# Fitting a helical minibinder to a HigB toxin

A binder at this site must cover exposed nonpolar side chains while accommodating the charges and backbone groups around them. The target, a type II toxin-antitoxin system HigB family toxin from a Poribacteria bacterium, presents strands bearing isoleucine and tyrosine, a proline-rich loop, and several arginines and lysines.

Target sequence: MQITSPQKLKDFAQRHPNSKPGLERWRELMAQANFNSIVAVREVFPHADLAKKNVPTPPGQPAREMTYTVFNIGGNKARLVTIIHYERQQVIIYKVFTHAEYEAWLKRRR

Starting binder, 88 residues: MSKKEILELILLAEELLNNILIQALEEHEAKIGKKVSQKTVAKMDKAFDRYLAEAKKVIRNGKGAAIKKGVDKLILQQEAEVKEILNQ

Folding the sequences together gives this model.
Amino acid sequence: MQITSPQKLKDFAQRHPNSKPGLERWRELMAQANFNSIVAVREVFPHADLAKKNVPTPPGQPAREMTYTVFNIGGNKARLVTIIHYERQQVIIYKVFTHAEYEAWLKRRR
Amino acid sequence: MSKKEILELILLAEELLNNILIQALEEHEAKIGKKVSQKTVAKMDKAFDRYLAEAKKVIRNGKGAAIKKGVDKLILQQEAEVKEILNQ
């Protein structure tokens, strides 16, 4: 699958060196894979999860719902939030979170 | 504000900036029927980093309604810049 914004992985790994091996392994596996569904993703990443959120929009714009695929990197070293377009074989990096940042993000916009 | 409240506001501002960037990217790629170059994405990500840095300053240094006004302005400015980058 093609990874969009892969620099976000490198930037997070630089700030959080203990997450680097897990992020690099995720990048390698994802780049080589041709996943067609979340079921296929979970065969390689058993803890991958779907998160549906109403996302904040600027004033005067309608609410928007996003579906994210969330990966647990290195047993809580990082939470990698992505958007996957299976038909396009594309993975967009939304953000790499610390555990605390992810919990705060998850609590807003349920 | 507490450190937790500051973190939560920063994450909300980042979520707004990031969602606008991704929405503009997805809409543009759908319009042109192909993926934009990694060079173009890198320009968009650099713009995002600048606007996020400014939003953090507004949140940490501002008070009351000035925070929302300042962040809303930065969000609109980033949206315009990202769309300009995509239409190069």

Every structure and binding outcome here was predicted, and nothing was measured. Each mutant was made from the running best and compared with it, and its replacements were carried forward only if it came out ahead.

## 1. Ile22→Tyr

Ile22, in the binder's first helix, rested against the target's strand residues Ile83, Ile92 and Tyr94. With tyrosine there, the mutant was predicted to bind far worse. No reliable binding arrangement emerged, perhaps because the large ring and its hydroxyl could not be accommodated.

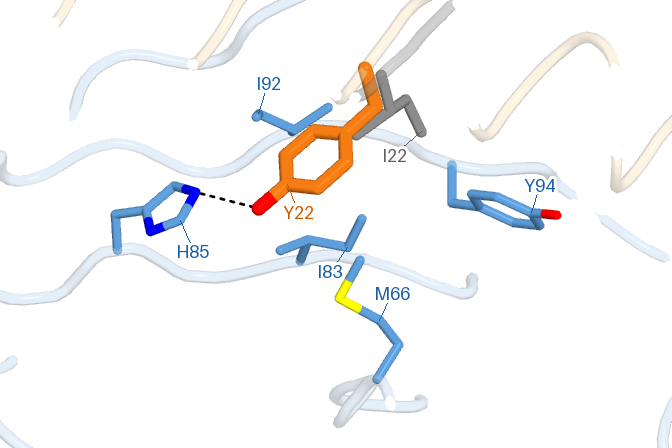
Ile22→Tyr, with the old side chain gray, the new one orange, and target residues including Ile83, Ile92 and Tyr94 blue. The close-ups each come from a single predicted structure, whose polar contacts are dashed; the text counts only contacts that most of the models share.

## 2. Ile22→Met

Methionine replaced the same isoleucine over the target's Ile83, Ile92 and Tyr94. This mutant came out far behind in the prediction and could not be placed with confidence. Methionine is nonpolar but longer and unbranched, which suggested that shape mattered as well as hydrophobicity.

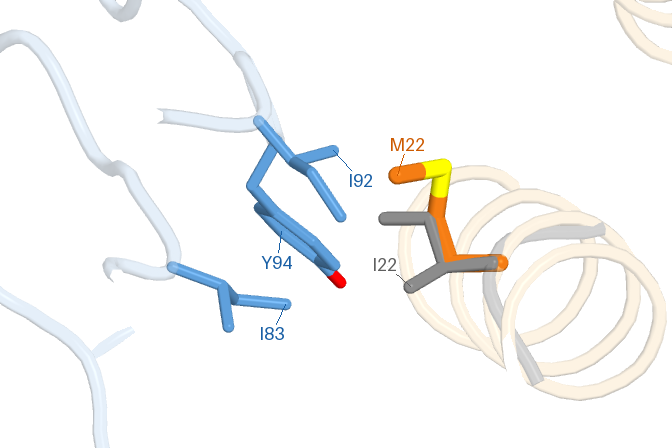
Ile22→Met overlaid on the earlier design's pose, with target Ile83, Ile92 and Tyr94.

## 3. Leu16→Tyr/Asn19→Lys

In the first helix, Leu16 lay against target Pro56 and Thr57, while Asn19 touched target Val55 and hydrogen-bonded to Tyr68. Replacing both was predicted to be very harmful, and the complex became uncertain. A ring could have crowded the loop, or lysine could have buried an unpaired charge, but the two effects were not separated.

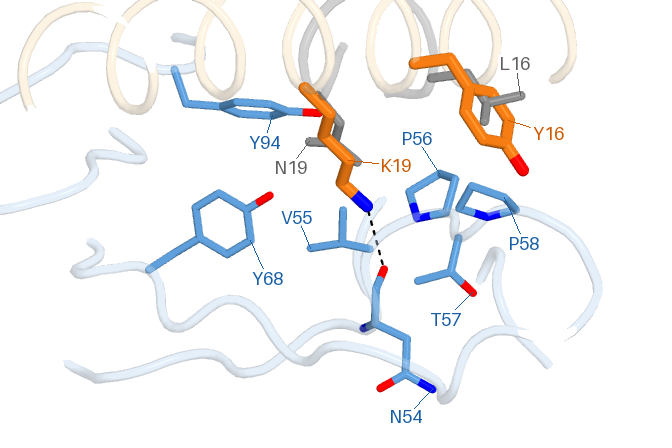
Leu16→Tyr/Asn19→Lys with target Val55, Pro56, Thr57 and Tyr68.

## 4. Asn18→Trp

The binder's Asn18, also in the first helix, leaned on target Tyr94 and hydrogen-bonded to its backbone. The tryptophan mutant was predicted to bind worse, with no dependable placement. An indole probably could not reproduce the small amide's approach to the strand.

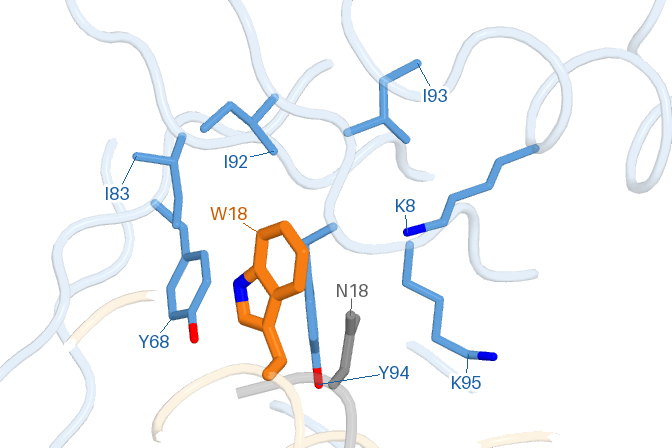
Asn18→Trp with target Lys8, Tyr94 and Lys95.

## 5. Lys35→Leu

Lys35, in the loop after the binder's first helix, touched target Gln2 and Gln90 and hydrogen-bonded to Gln2 and the Arg88 backbone. Leucine came out far ahead in the prediction, and this mutant became the running best. Leu35 nestled against all three target residues, while binder Glu26 gained a backbone hydrogen bond with target Arg88. A compact, neutral side chain may have suited the neighboring arginine better than another positive charge.

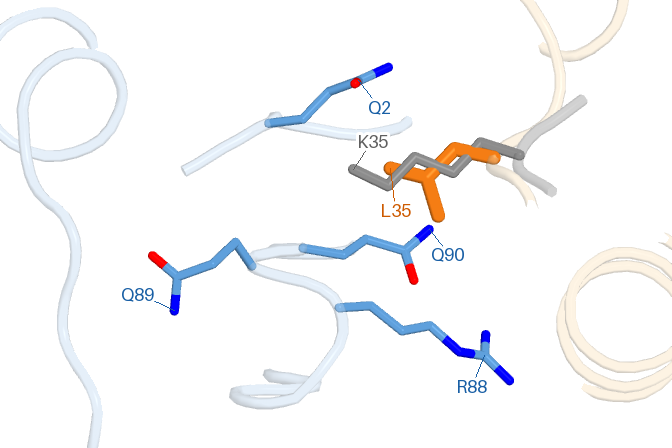
Lys35→Leu with target Gln2, Arg88 and Gln90.

## 6. Glu79→Met

From the binder's third helix, Glu79 only grazed target Gln61. Methionine left predicted binding about the same and was not kept. It reached target Pro58, but binder Glu26 lost its salt bridge to target Arg64, so gain and loss may have cancelled.

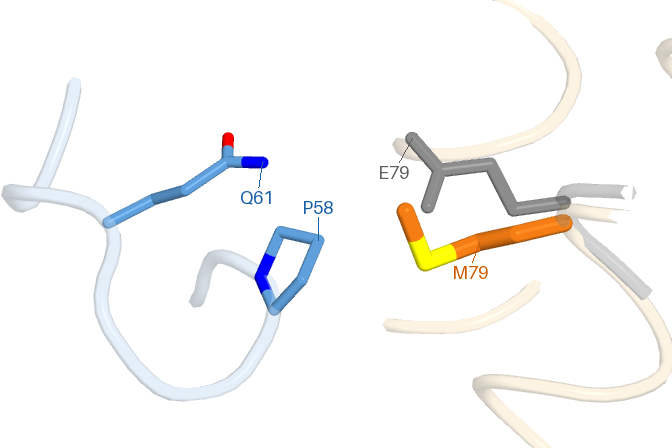
Glu79→Met with target Pro58 and Gln61.

## 7. Ile22→Arg

Arginine took the place of binder Ile22 against the target's Ile83, Ile92 and Tyr94. Predicted binding was far worse, and no convincing complex formed. The likely cost was forcing a long, charged side chain onto a nonpolar patch.

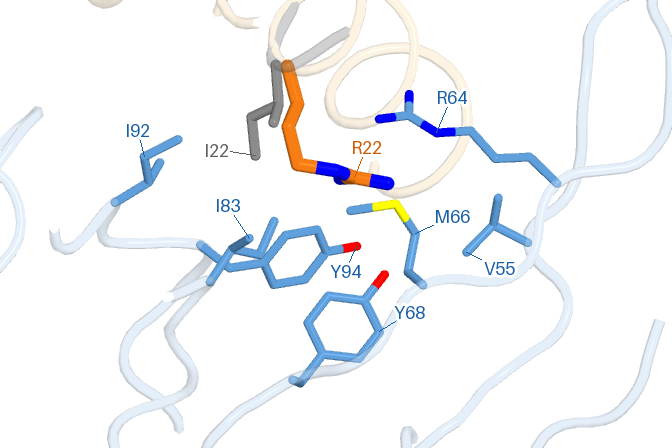
Ile22→Arg overlaid on the earlier design's pose, with target Arg64, Ile83, Ile92 and Tyr94.

## 8. Gln23→Met

Gln23, in the first helix, lay along target Arg64 and hydrogen-bonded to it. The replacement was predicted to be harmless but offered no gain, so glutamine stayed. Methionine preserved the packing without the hydrogen bond, implying that this bond added little.

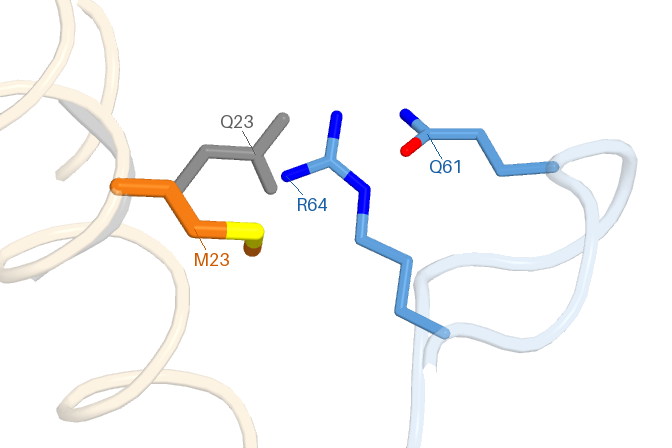
Gln23→Met with target Gln61 and Arg64.

## 9. Val41→Leu

Val41, in the binder's second helix, sat against target Thr4 and Ser5. Leucine fell far behind in the prediction. It retained only the Thr4 contact, and the backbone hydrogen bond between binder Glu26 and target Arg88 disappeared. One extra carbon in a close fit may have nudged the binder out of position.

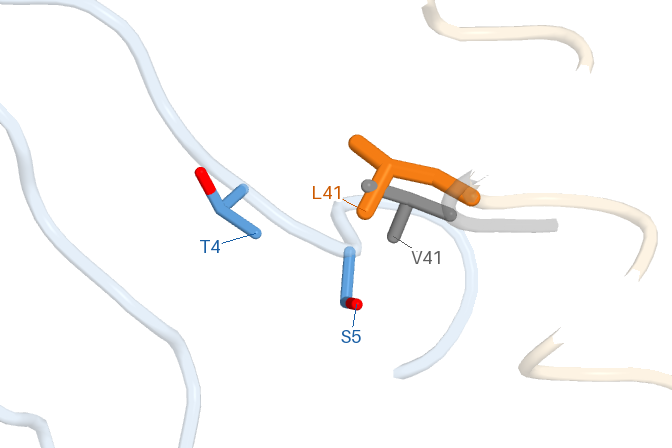
Val41→Leu with target Thr4 and Ser5.

## 10. Ile22→Phe

This mutant put phenylalanine where binder Ile22 met target Ile83, Ile92 and Tyr94. It was predicted to bind far worse. The ring still touched all three, but binder Asn18 lost its hydrogen bond to the target's Tyr94 backbone. The added bulk probably held the helix away from the strand.

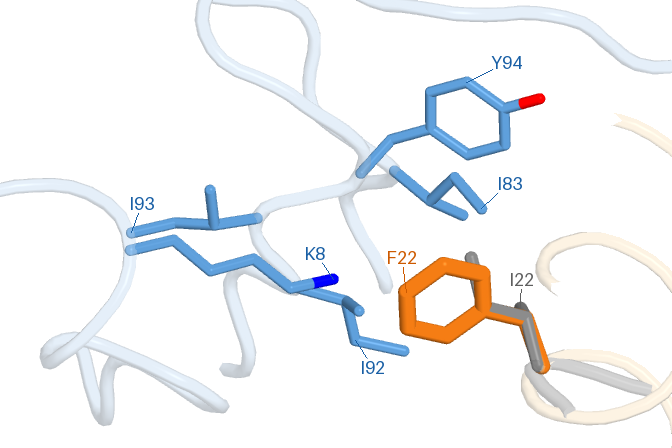
Ile22→Phe with target Ile83, Ile92 and Tyr94.

## 11. Leu16→Val

The binder's Leu16, lying on target Pro56 and Thr57, was shortened to valine. The mutant came out level in the prediction and was set aside. Val16 made no consistent contact, while binder Asn19 picked up a hydrogen bond to target Tyr68. Leucine's hold on the loop therefore looked dispensable.

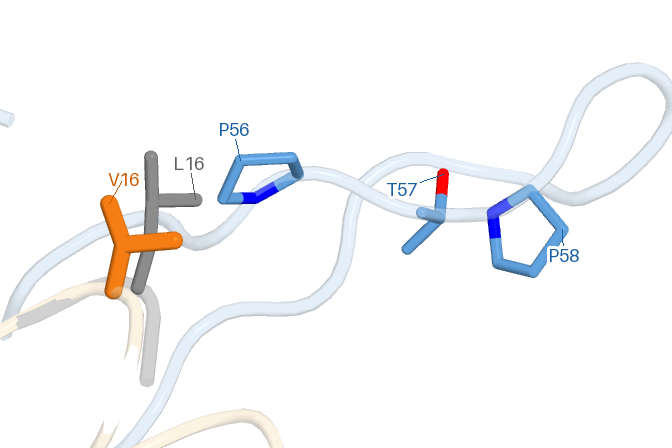
Leu16→Val with target Pro56, Thr57 and Pro58.

## 12. Ala30→Asp

Ala30, late in the first helix, scarcely reached target Arg88. Aspartate made no clear difference to predicted binding and was not retained. It did form a salt bridge with that arginine, but the attraction may only have repaid the cost of stripping water from both charges.

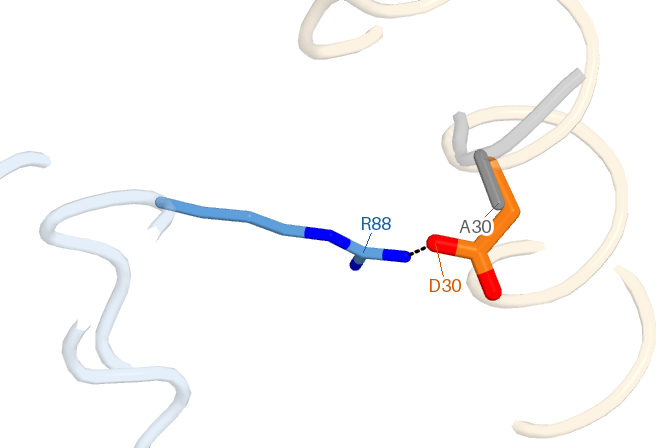
Ala30→Asp with target Arg88.

## 13. Leu16→Thr/Gln23→Phe

Two binder residues changed together: Leu16, which touched target Pro56 and Thr57, and Gln23, which lay against and hydrogen-bonded to target Arg64. The pair was predicted to be helpful and joined Leu35 in the running best.

Thr16 only brushed the loop, whereas Phe23 spread across target Thr57, Pro58 and Arg64. Binder Asn19 gained hydrogen bonds to the target's Pro56 backbone and Tyr94, and binder Glu26 settled against target His85, although binder Ile22 lost contact with target Ile92. A broader side chain at 23 and a smaller one at 16 may have reseated the helix, but neither replacement was tested alone.

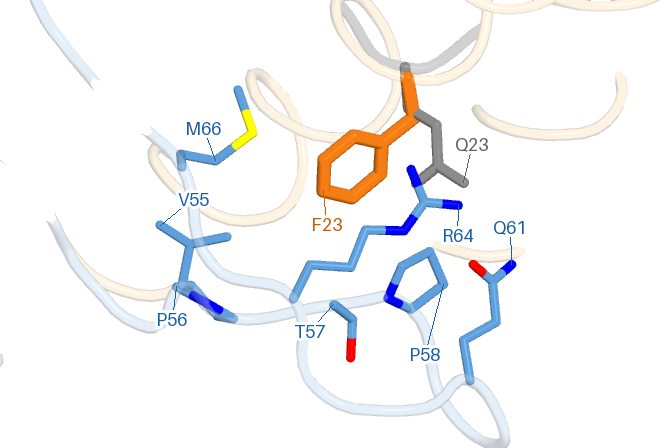
Gln23→Phe with target Thr57, Pro58, Arg64 and Met66.

## 14. Leu12→Glu/Asp45→Glu

Leu12 in the first helix touched target Pro56, and Asp45 in the second hydrogen-bonded to target Ser5. With glutamate at both, predicted binding hardly changed, and the running best stood. Glu12 paired with target Arg109, Glu45 kept the hydrogen bond, and binder Leu35 slipped off target Arg88. The new salt bridge apparently just balanced the lost packing.

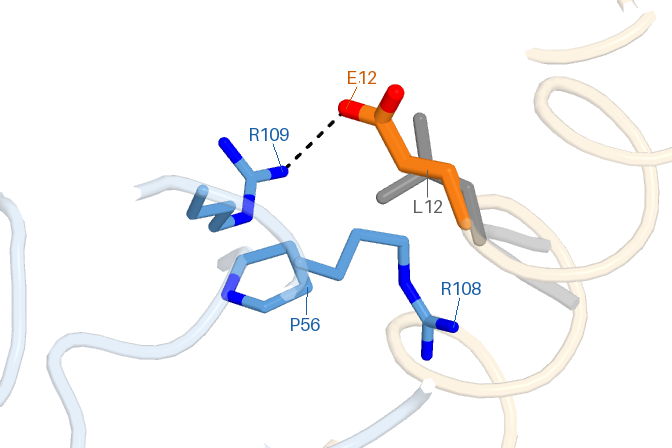
Leu12→Glu with target Pro56, Arg108 and Arg109.

## 15. Glu29→Gln

Glu29, in the first helix, formed a salt bridge with target Arg88 and a hydrogen bond with Gln90. The glutamine mutant was predicted to bind better and became the running best.

Gln29 kept the bond to target Gln90 and made a backbone hydrogen bond with Arg88, as binder Glu26 lost its own. Elsewhere, binder Glu8 paired with target Arg108, and binder Leu25 met target Ile92. Giving up the local salt bridge may have let the helix sit better along its length.

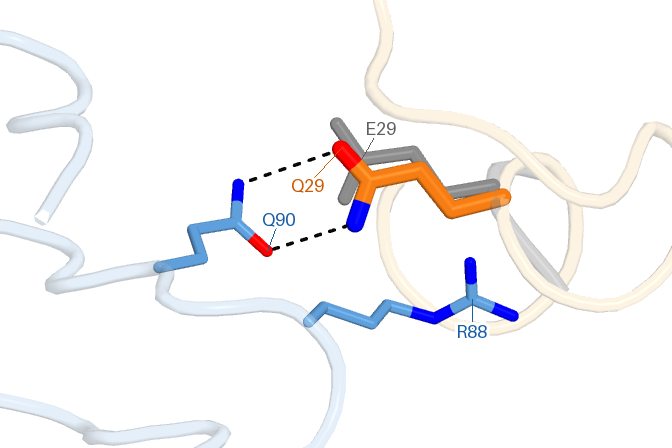
Glu29→Gln with target Arg88 and Gln90.

## 16. Ile20→Leu

Ile20, in the first helix, rested on target Pro58. Leucine was neutral in the prediction and was not adopted. It held the same contact, while binder Phe23 regained a touch on that proline and binder Leu25 left target Ile92. The loop seemed to tolerate either branching pattern.

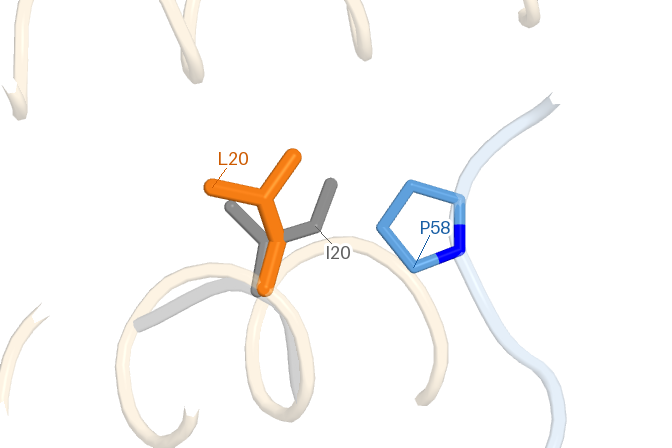
Ile20→Leu with target Pro58.

## 17. Gln38→Phe

Gln38, in the second helix, hydrogen-bonded to the backbone of target Ile3. The phenylalanine mutant was predicted to bind about equally well, so glutamine remained. The ring found no lasting partner, suggesting that this position contributed little.

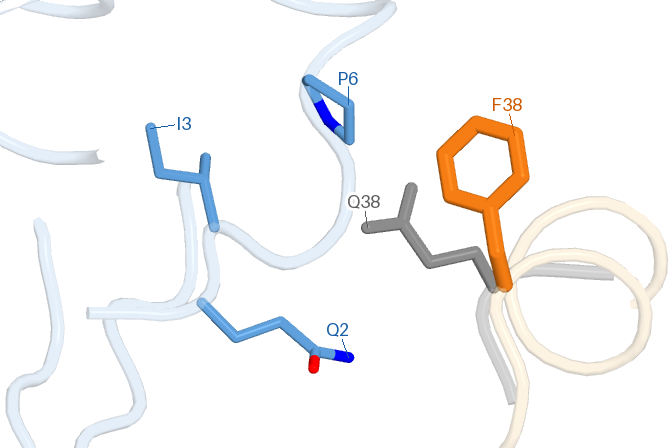
Gln38→Phe with target Gln2, Ile3 and Pro6.

## The best design and what the predictions favor

Mutant 15 was the overall best, carrying Leu16→Thr/Gln23→Phe/Glu29→Gln/Lys35→Leu. It was predicted to bind far better than the start, with a confidently modelled interface.

Final sequence: MSKKEILELILLAEETLNNILIFALEEHQAKIGKLVSQKTVAKMDKAFDRYLAEAKKVIRNGKGAAIKKGVDKLILQQEAEVKEILNQ

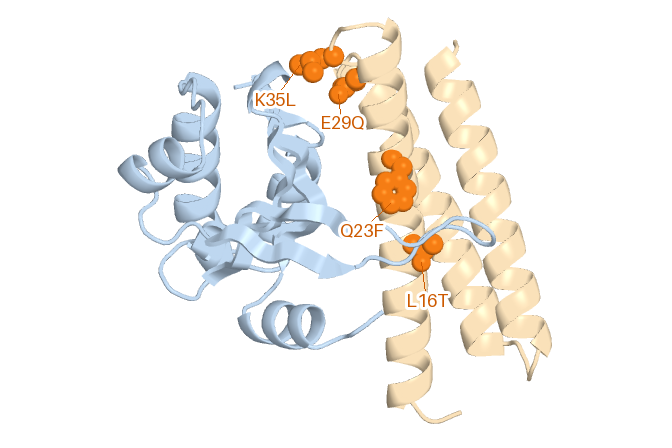
The final complex, with the target pale blue, the binder pale orange, and side chains that differ from the start as orange spheres.

The predictions favor a helix fitted closely to the target's strands. Binder position 22 is best left as isoleucine over target Ile83 and Tyr94, since aromatic, flexible and charged alternatives all fell far behind. They also favor asparagine at 18, bonding to the target backbone, and valine at 41 against target Thr4. Added bulk at these three positions is the main thing to avoid. Binder Asn19 links the target's loop and strand, although its importance was never isolated.

Near target Arg88, the predictions favor neutral leucine at binder position 35 and glutamine at 29, and an extra salt bridge from 30 brought no benefit. Beside the proline-rich loop, they favor threonine at 16 together with phenylalanine at 23, and accept either isoleucine or leucine at 20. Despite the target's many basic residues, well-fitted nonpolar side chains and well-placed amides appear to matter more to predicted binding than added negative charge.